# Shaping a minibinder against a MarR-type protein

Look first at an arginine on one of the target's strands, where two helices of the starting binder meet the same side chain. It belongs to an HTH MarR-type domain-containing protein from Pseudomonadota, and it lies on a surface rich in arginine and lysine.

Here is the target: MHDLLPSDTWSEAMEAFYFSYRAFTAKPDEILARRGLGRVHHRILFFIARQPGLSVKELLATLGVSKQALNLPLRQLQEMQLIRSDASESDKRKRLLSLTEEGAALEKALRSEQAHLLQRAFAEAGEQAVHGWLAVNQALAQPLQEA

And here is our starting minibinder, 90 residues long: MTREELFEISYNALSAAKSRLESGEISLDEAMDALADAIKELDDFLSDNPSEENSKYLDAVLEVQWAWDDADDTKEQLIEIIEKLMEVLQ

In silico complex, binder last:
């Protein structure tokens, strides 16, 4: 229903998404920068924490990046002893990723900053807006989940 | 253990696995175990001992793993992957 909303509504939604993302990443960026790390490292840590034993191939598909783009940040996290990789028992070609104790602590600190931001925003916006936010974001992500 | 010592041990284990696979002395799965074990030991050593040289070797091992993940489950493809890793270790 492209014409149901005022003409500026689409631009407002895009702008809101941009500024919310900028706010969402501000504190994590500061924490990561102290160790010479960036957003790609945060994404790696986050998805490994969400799915311990995630394969490198599954991580690549989740992030939507090339093998070449993943190699350097993955090596850096290994060298810093933040992640560990092991061969899969069921398919020896697969490398399965897990967080070390230090990696888990870093991921938790990063996630806690984002959780605090979400908690405050949800409290201000109210329960109905939270459901709307989830529904909109799930709808936006649907093509990635179907691919 | 030094990198040179590990590389020699790993090279010899892979060479033996390749020869035994070629002769039928071991199964495809047993050769895959040998390859996975070598990759694990190399990955652990190189990531635990970062240096300009060791980082280059770790990158090379990662590329072998990508090639293996893309390979078919055939004896011929596994031999090619083993040879690729042996070349890194020379």
């Amino acid at each position: 229903m492209h014409d149901l909303l005022p003409s500026d509504t689409w631009s407002e939604a895009m702008e809101a998404f941009y500024f919310s993302y900028r706010a969402f990443t501000a504190k994590p960026d500061e924490i990561l920068a102290r160790r010479g790390l960036g957003r790609v490292h945060h994404r790696i840590l986050f998805f490994i924490a969400r799915q311990p034993g995630l394969s490198v191939k599954e991580l690549l598909a989740t992030l939507g990046v090339s093998k070449q783009a993943l190699n350097l940040p993955l090596r850096q996290l290994q060298e810093m002893q933040l992640i560990r990789s092991d061969a899969s028992e069921s398919d020896k070609r697969k490398r399965l990723l897990s967080l070390t104790e230090e990696g888990a602590a870093l991921e938790k600190a990063l996630r806690s900053e984002q959780a605090h931001l979400l908690q405050r925003a949800f409290a201000e916006a109210g329960e109905q807006a939270v459901h709307g936010w989830l529904a909109v974001n799930q709808a936006l992500a649907q093509p990635l989940q179907e691919a | 253990m030094t990198r040179e010592e590990l590389f020699e041990i790993s090279y010899n284990a892979l060479s033996a696995a390749k020869s035994r696979l070629e002769s039928g002395e071991i199964s495809l799965d047993e050769a895959m175990d040998a390859l996975a074990d070598a990759i694990k030991e190399l990955d652990d050593f190189l990531s635990d001992n970062p240096s300009e040289e060791n980082s280059k070797y770790l990158d090379a091992v990662l590329e072998v793993q990508w090639a293996w993940d893309d390979a078919d489950d055939t004896k011929e493809q596994l031999i090619e992957i083993i040879e690729k890793l042996m070349e890194v270790l020379q």

Every structure and binding outcome here is predicted by a model, with nothing measured in an assay. A script makes each candidate by swapping residues in the best design so far, which I call the reference. Swapped residues always belong to the binder, and the partners they touch belong to the target.

## The acidic rim and the loops

We begin with Asp29Ala on helix 2 and Asp70Leu on helix 3. These aspartates form salt bridges with the target's Lys92 and Lys67, respectively. Predicted affinity falls, and the starting design remains the reference. The model cannot place this candidate reliably, perhaps because neutral side chains offer those lysines no complementary charge.

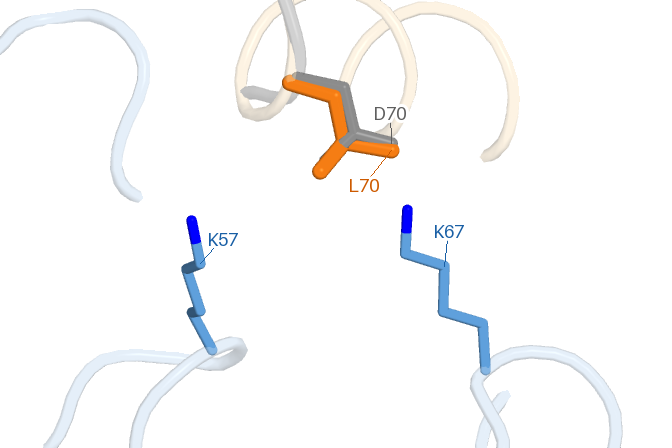
Asp70Leu, laid onto the earlier pose near Lys57 and Lys67, with the old side chain gray, the new one orange and target residues blue. Each close-up shows one of several predicted models, with close polar atoms joined by dashes; the description keeps to bonds found in a majority of the models.

In the loops, Pro50His replaces a proline resting against the target's Glu79, and Asp73Gln replaces an aspartate paired with Arg93. This candidate is expected to be a weaker binder. No dependable pose emerges, so lost loop stiffness and lost charge both remain possible causes.

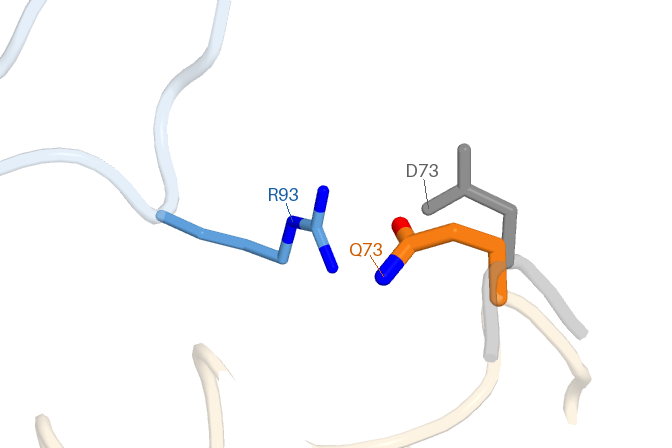
Asp73Gln beside the target's Arg93.

## Where helices 2 and 3 face the target

Now take Asp43Leu with Leu62Phe. Asp43, on helix 2, hydrogen-bonds to the target's Gln78 and pairs with Arg95, our opening arginine. Leu62, on helix 3, only grazes Asn71, Arg75, Gln78 and Arg95. Predicted affinity drops. With the binder's placement uncertain, we cannot assign the loss to either swap.

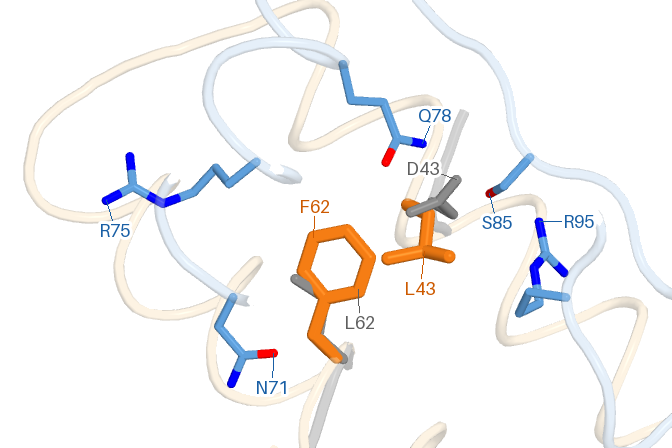
Leu62Phe and Asp43Leu among the target's Asn71, Arg75, Gln78 and Arg95.

Asp43Gly removes that same aspartate, while Leu58Tyr replaces a helix 3 leucine lying against Arg75. Predicted affinity is about unchanged, and we keep the reference. Glycine has no lasting partner, but tyrosine stays against Arg75 and adds a hydrogen bond to Gln78. That bond may make up for the one the aspartate supplied.

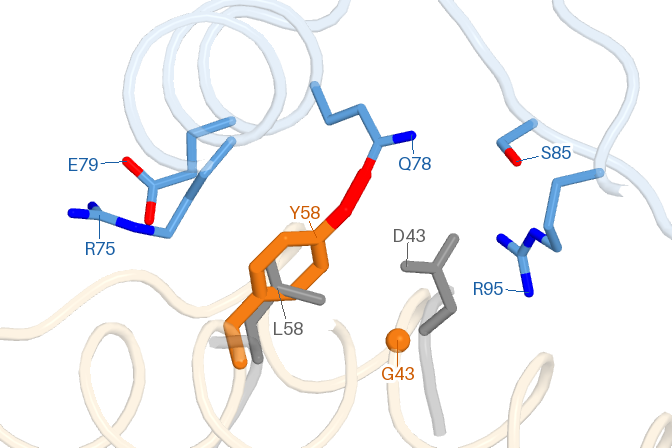
Leu58Tyr and Asp43Gly with the target's Arg75, Gln78 and Arg95.

Next come Lys40Asn on helix 2 and Asp69Met on helix 3, where the old residues form salt bridges with Asp86 and Lys57, respectively. The model expects a weaker binder. It finds no convincing pose, plausibly because both helices give up a charge pair at once.

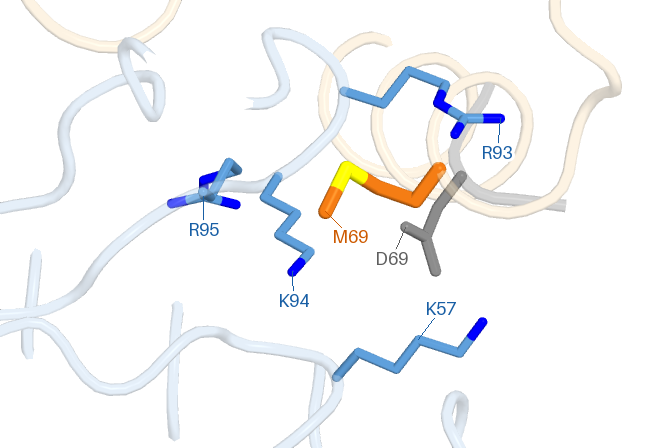
Asp69Met, laid onto the earlier pose near the target's Lys57, Arg93 and Arg95.

Consider Leu58Met with Leu62Phe, a turn apart on helix 3. The first leucine leans on Arg75, and the second hardly reaches the target. Predicted affinity rises sharply, and both swaps enter the reference. Met58 now lies against Arg75 and Gln78, and Phe62 against Asn71 and Arg75. Arginine offers a hydrocarbon stem and a flat face as well as a charge, so a flexible methionine and an aromatic ring may cover it better. We cannot divide the credit between them.

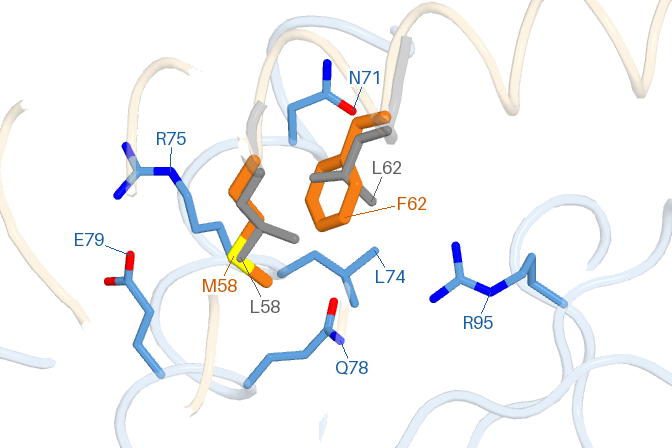
Leu62Phe and Leu58Met around the target's Asn71, Leu74, Arg75 and Gln78.

From this new reference we get Lys40Tyr and Lys56Glu. The binder's Lys40 pairs with Asp86 and hydrogen-bonds to the backbone of Ser85, while its Lys56 has no regular partner. The candidate is expected to bind more weakly and is set aside. Tyrosine spreads over Ser85, Asp86, Ala87 and Arg95 and bonds to the backbone of Lys94, so it hardly lacks contacts. The cost could lie in the lost salt bridge or the reversed charge at position 56.

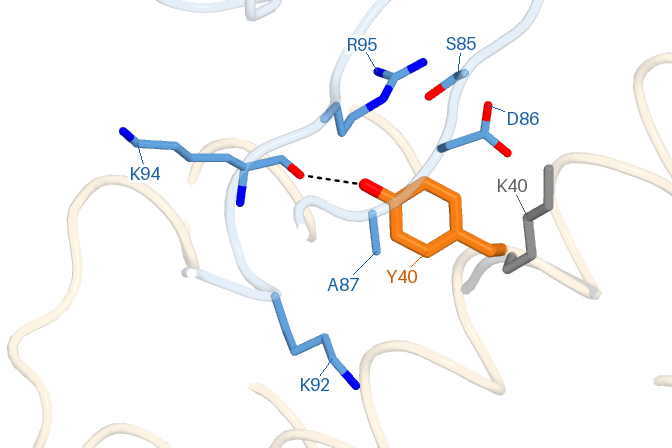
Lys40Tyr beside the target's Ser85, Asp86, Ala87, Lys94 and Arg95.

Asp48Leu replaces a hydrogen-bond partner of the target's Gln81 at the end of helix 2, and Met58Glu replaces the methionine covering Arg75 and Gln78. Here predicted affinity falls steeply. Leucine touches Gln81 without the bond, and glutamate keeps Arg75 but loses Gln78. The binder's neighboring Asp59 also stops packing against Arg75. An acid next to arginine sounds attractive, yet position 58 seems to prefer an uncharged surface.

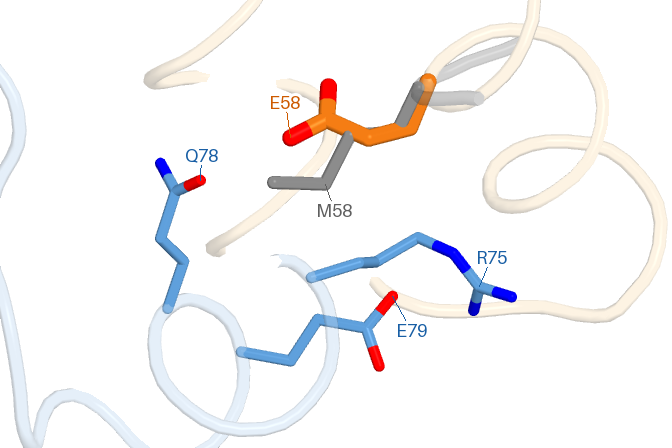
Met58Glu with the target's Arg75, Gln78 and Glu79.

Farther along helix 3 we have Gln65Val and Trp66Phe. The glutamine lies against Arg95 and hydrogen-bonds to it, while the tryptophan nestles against the target's Val56, Leu60 and Lys67 and bonds to Asn71. A much weaker binder is predicted. Both replacements keep the packing but lose the hydrogen bonds, and the binder's Glu63 loses its bond to Asn71 too. Nonpolar contact alone is probably insufficient here, since phenylalanine lacks tryptophan's ring NH and valine has no side-chain amide.

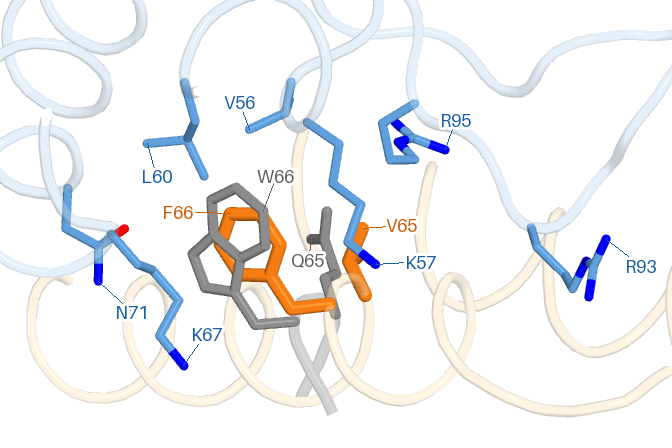
Trp66Phe and Gln65Val with the target's Val56, Leu60, Lys67, Asn71 and Arg95.

## The end of helix 2 and the face of helix 3

Asp48Glu lengthens the acid that bonds to Gln81, and Ser51Thr changes a loop residue with no stable target contact. Predicted affinity rises, making this candidate the reference. Yet Glu48 only brushes Gln81, and Thr51 finds no partner either. The contacts do not explain this gain.

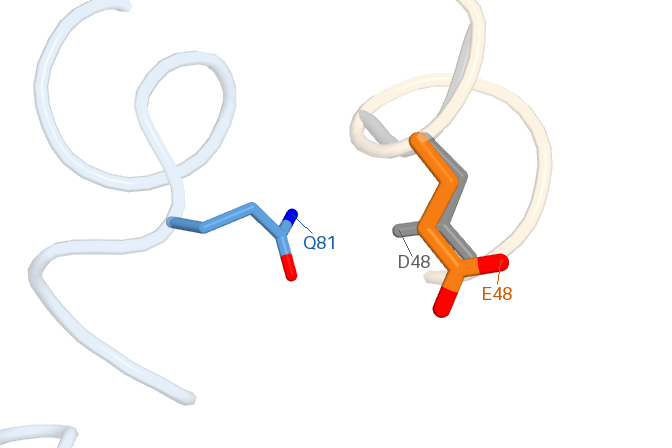
Asp48Glu next to the target's Gln81.

The next candidate combines Glu48Asp, at that light contact with Gln81, and Phe62Leu, where the ring currently meets Asn71, Arg75 and Arg95. It is expected to be a far weaker binder, so the reference stands. Aspartate regains its bond to Gln81, but leucine holds only Asn71. Lost packing against the arginines is a likely contributor, although both swaps undo parts of earlier gains.

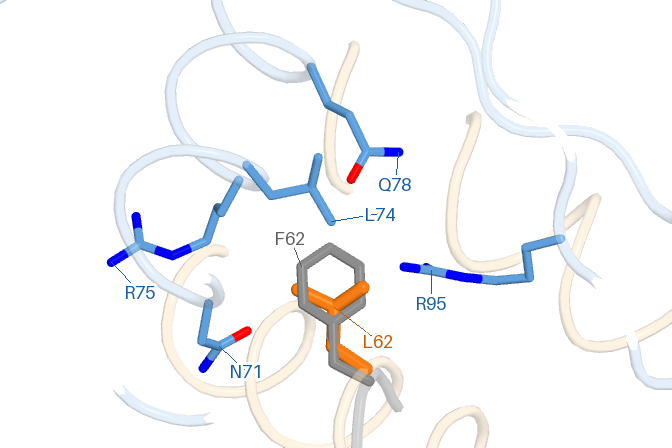
Phe62Leu among the target's Asn71, Leu74, Arg75 and Arg95.

Ser55Lys and Trp66Lys both alter helix 3. The serine hydrogen-bonds to the target's Arg75 and Glu79, and the tryptophan occupies the patch around Val56 and Leu60. Predicted affinity goes down. The binder adopts a different pose, in which neither lysine keeps hold of the target. Adding positive charge near a basic surface while removing a large ring may disfavor the original arrangement.

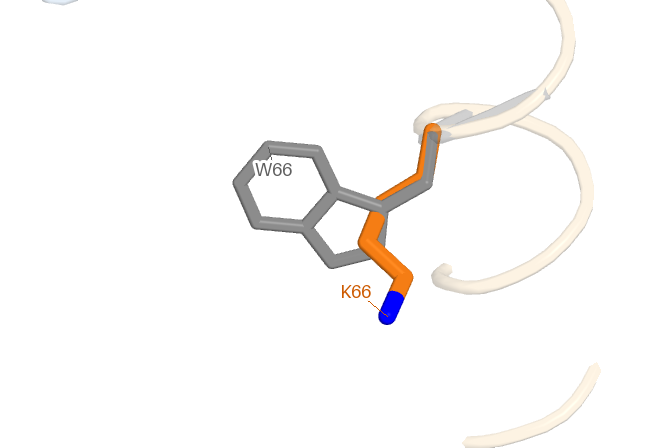
Trp66Lys, with the old binder laid onto the new pose and no target residue near enough to draw.

Ser55Lys appears again, now with Lys40Asp, which reverses the charge that pairs with Asp86 and replaces a partner of the Ser85 backbone. The fall in predicted affinity is large. Asp40 finds Arg95 and the backbone of Ala87 but sits close to the negative Asp86. Lys55 touches Glu79 but also lies against the positive Arg75. Repulsion at these sites probably outweighs the new contacts.

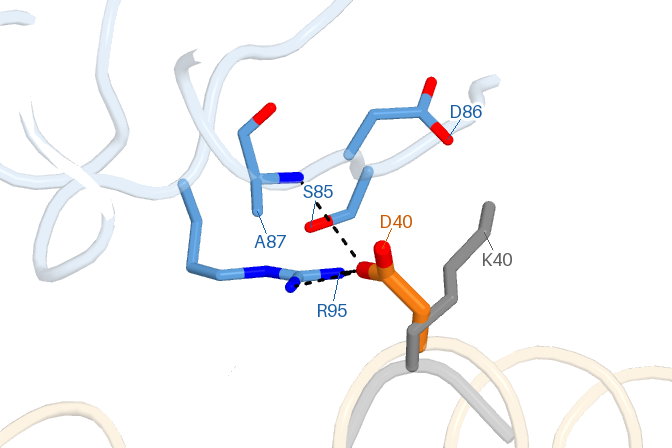
Lys40Asp with the target's Ser85, Asp86, Ala87 and Arg95.

What about Glu48Ile with Phe62Ala? The glutamate skims Gln81, and the ring spans Asn71, Arg75 and Arg95. We get a binder that is expected to be weaker. Isoleucine also just skims Gln81, and alanine scarcely reaches Arg95, again suggesting that the ring matters. The loss is smaller than with leucine at 62, but the accompanying swap differs, so we cannot compare the two on size alone.

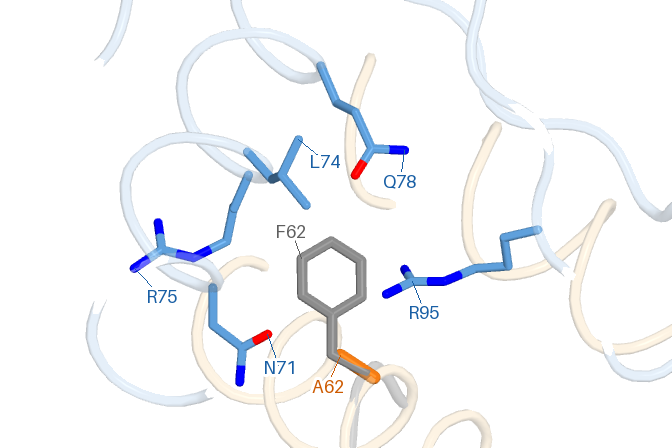
Phe62Ala among the target's Asn71, Leu74, Arg75 and Arg95.

## Along helix 2 and its neighbors

Met32Trp enlarges a helix 2 residue in faint contact with Arg93, and Met58Glu again replaces the methionine over Arg75 and Gln78. Predicted affinity falls a long way, and no trustworthy pose is found. Both candidates with Glu58 fare badly, which casts suspicion on it, though the bulky tryptophan could contribute.

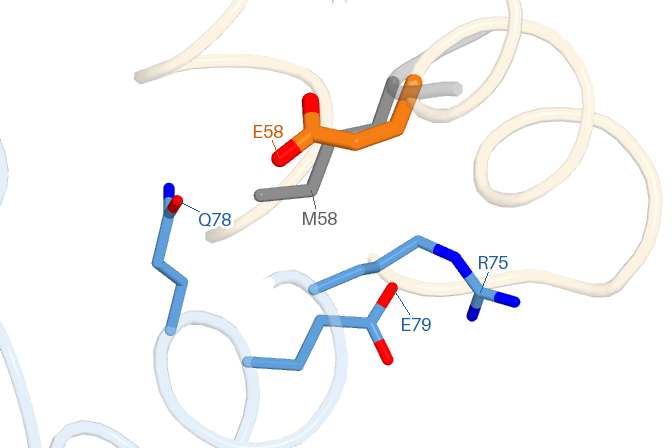
Met58Glu near the target's Arg75, Gln78 and Glu79.

Lys40Tyr returns, this time with Asp43Met. In the reference, Lys40 holds Asp86 and the Ser85 backbone, and Asp43 bonds to Gln78. This candidate is expected to be a stronger binder, and it becomes the reference. Tyrosine covers Ser85, Asp86, Ala87 and Arg95, methionine joins it on Arg95, and the binder's Asp44 gains a salt bridge with Arg84. Broader packing on the strands may repay the polar contacts given up. Since Tyr40 also appears in a weaker prediction, its value seems to depend on the swaps around it.

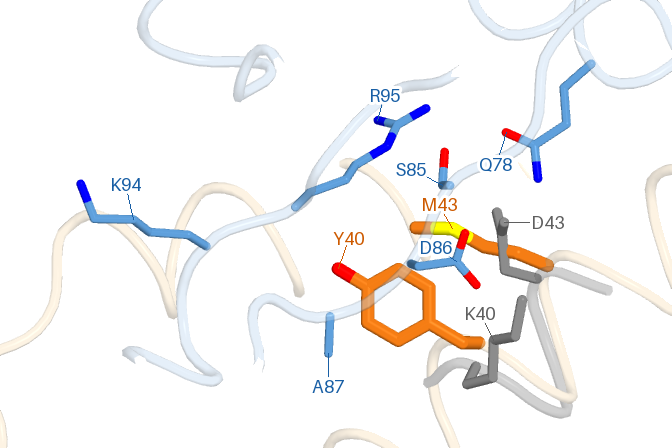
Lys40Tyr and Asp43Met with the target's Gln78, Ser85, Asp86, Ala87 and Arg95.

## The end of helix 3 and the target's basic loop

Glu48Asp shortens the acid near Gln81, while Asp70Ile replaces an aspartate that now bridges the target's Lys57 and Lys67. Predicted affinity drops sharply. The pose is uncertain, but this echoes the earlier candidate with leucine at 70 and suggests that these lysines favor an acid. Position 48 may share the blame.

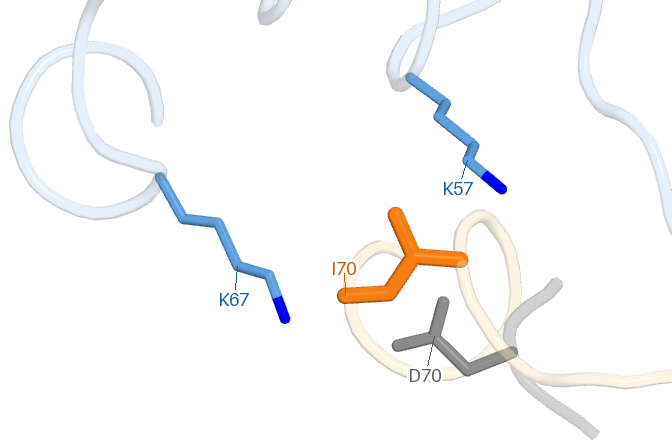
Asp70Ile beside the target's Lys57 and Lys67.

With Trp68Gln and Asp72Gln, we change a ring lying against Lys92 and Arg93 and a loop residue at the edge of Arg93's reach. The model expects a much weaker binder. Gln68 retains Arg93 but loses Lys92, Gln72 stays marginal, and the binder's Asp44 loses its salt bridge. Tryptophan's broad face probably suits these long, positive side chains better than a small amide does.

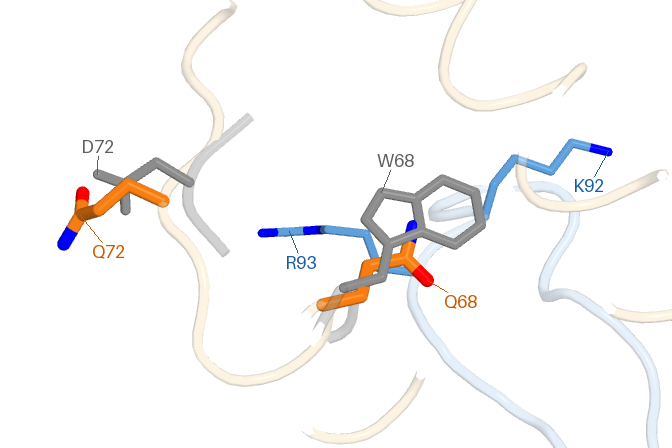
Trp68Gln and Asp72Gln with the target's Lys92 and Arg93.

Asp33Asn neutralizes the helix 2 partner of Lys92, and Gln65Arg replaces a glutamine that rests on Arg95 and bonds to the backbone of Arg93. Predicted affinity falls heavily, leaving the reference in place. The model settles on no reliable pose. Both swaps make the binder more positive beside an already positive loop, which is a plausible cause.

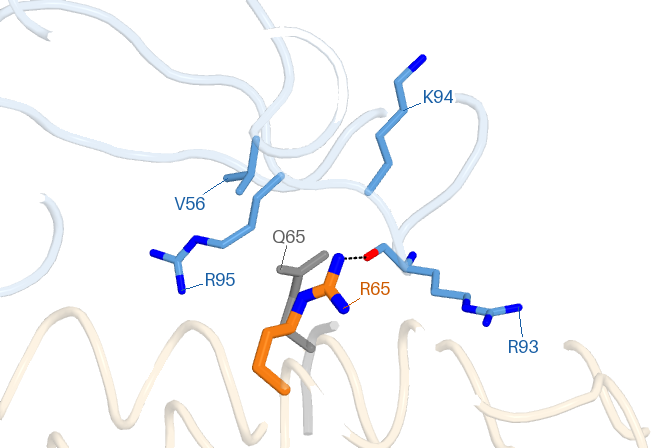
Gln65Arg near the target's Val56, Arg93, Lys94 and Arg95.

## The whole interface

The best design carries Lys40Tyr, Asp43Met, Asp48Glu, Ser51Thr, Leu58Met and Leu62Phe. It is expected to be a far stronger binder than the start, and its interface is modelled with confidence.

Here is its sequence: MTREELFEISYNALSAAKSRLESGEISLDEAMDALADAIYELMDFLSENPTEENSKYMDAVFEVQWAWDDADDTKEQLIEIIEKLMEVLQ

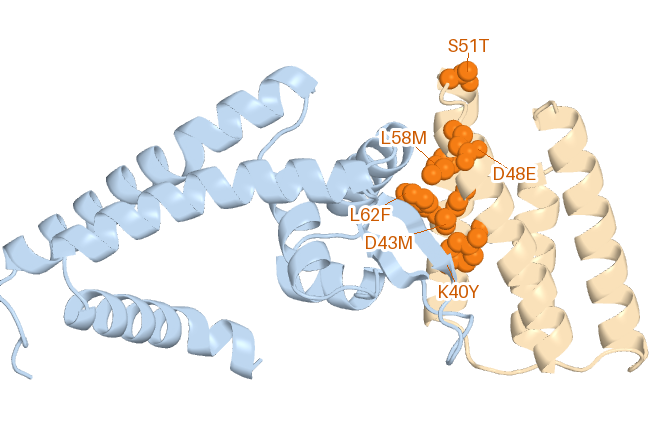
The final complex, with the target pale blue, the binder pale orange and side chains that differ from the start as orange spheres.

So what does this target want? The predictions favor large, uncharged side chains against its arginines: Met58 and Phe62 over the target's Arg75, and Tyr40 with Met43 around Arg95. They favor keeping the binder's Trp66, which combines packing with a hydrogen bond to Asn71, and Trp68, which covers Lys92 and Arg93. Around this center they favor acids at binder positions 33, 69 and 70, facing target lysines, and neutral hydrogen-bonding residues at 55 and 65. The binder's Glu48 and Thr51 are favored together, for no evident structural reason.

Because every swap comes paired with another, these preferences are inferences. With that caution, the predictions argue against shrinking the rings at 62, 66 and 68, placing an acid at 40 or 58, making 70 hydrophobic, or bringing positive charge to 55, 65 or 66.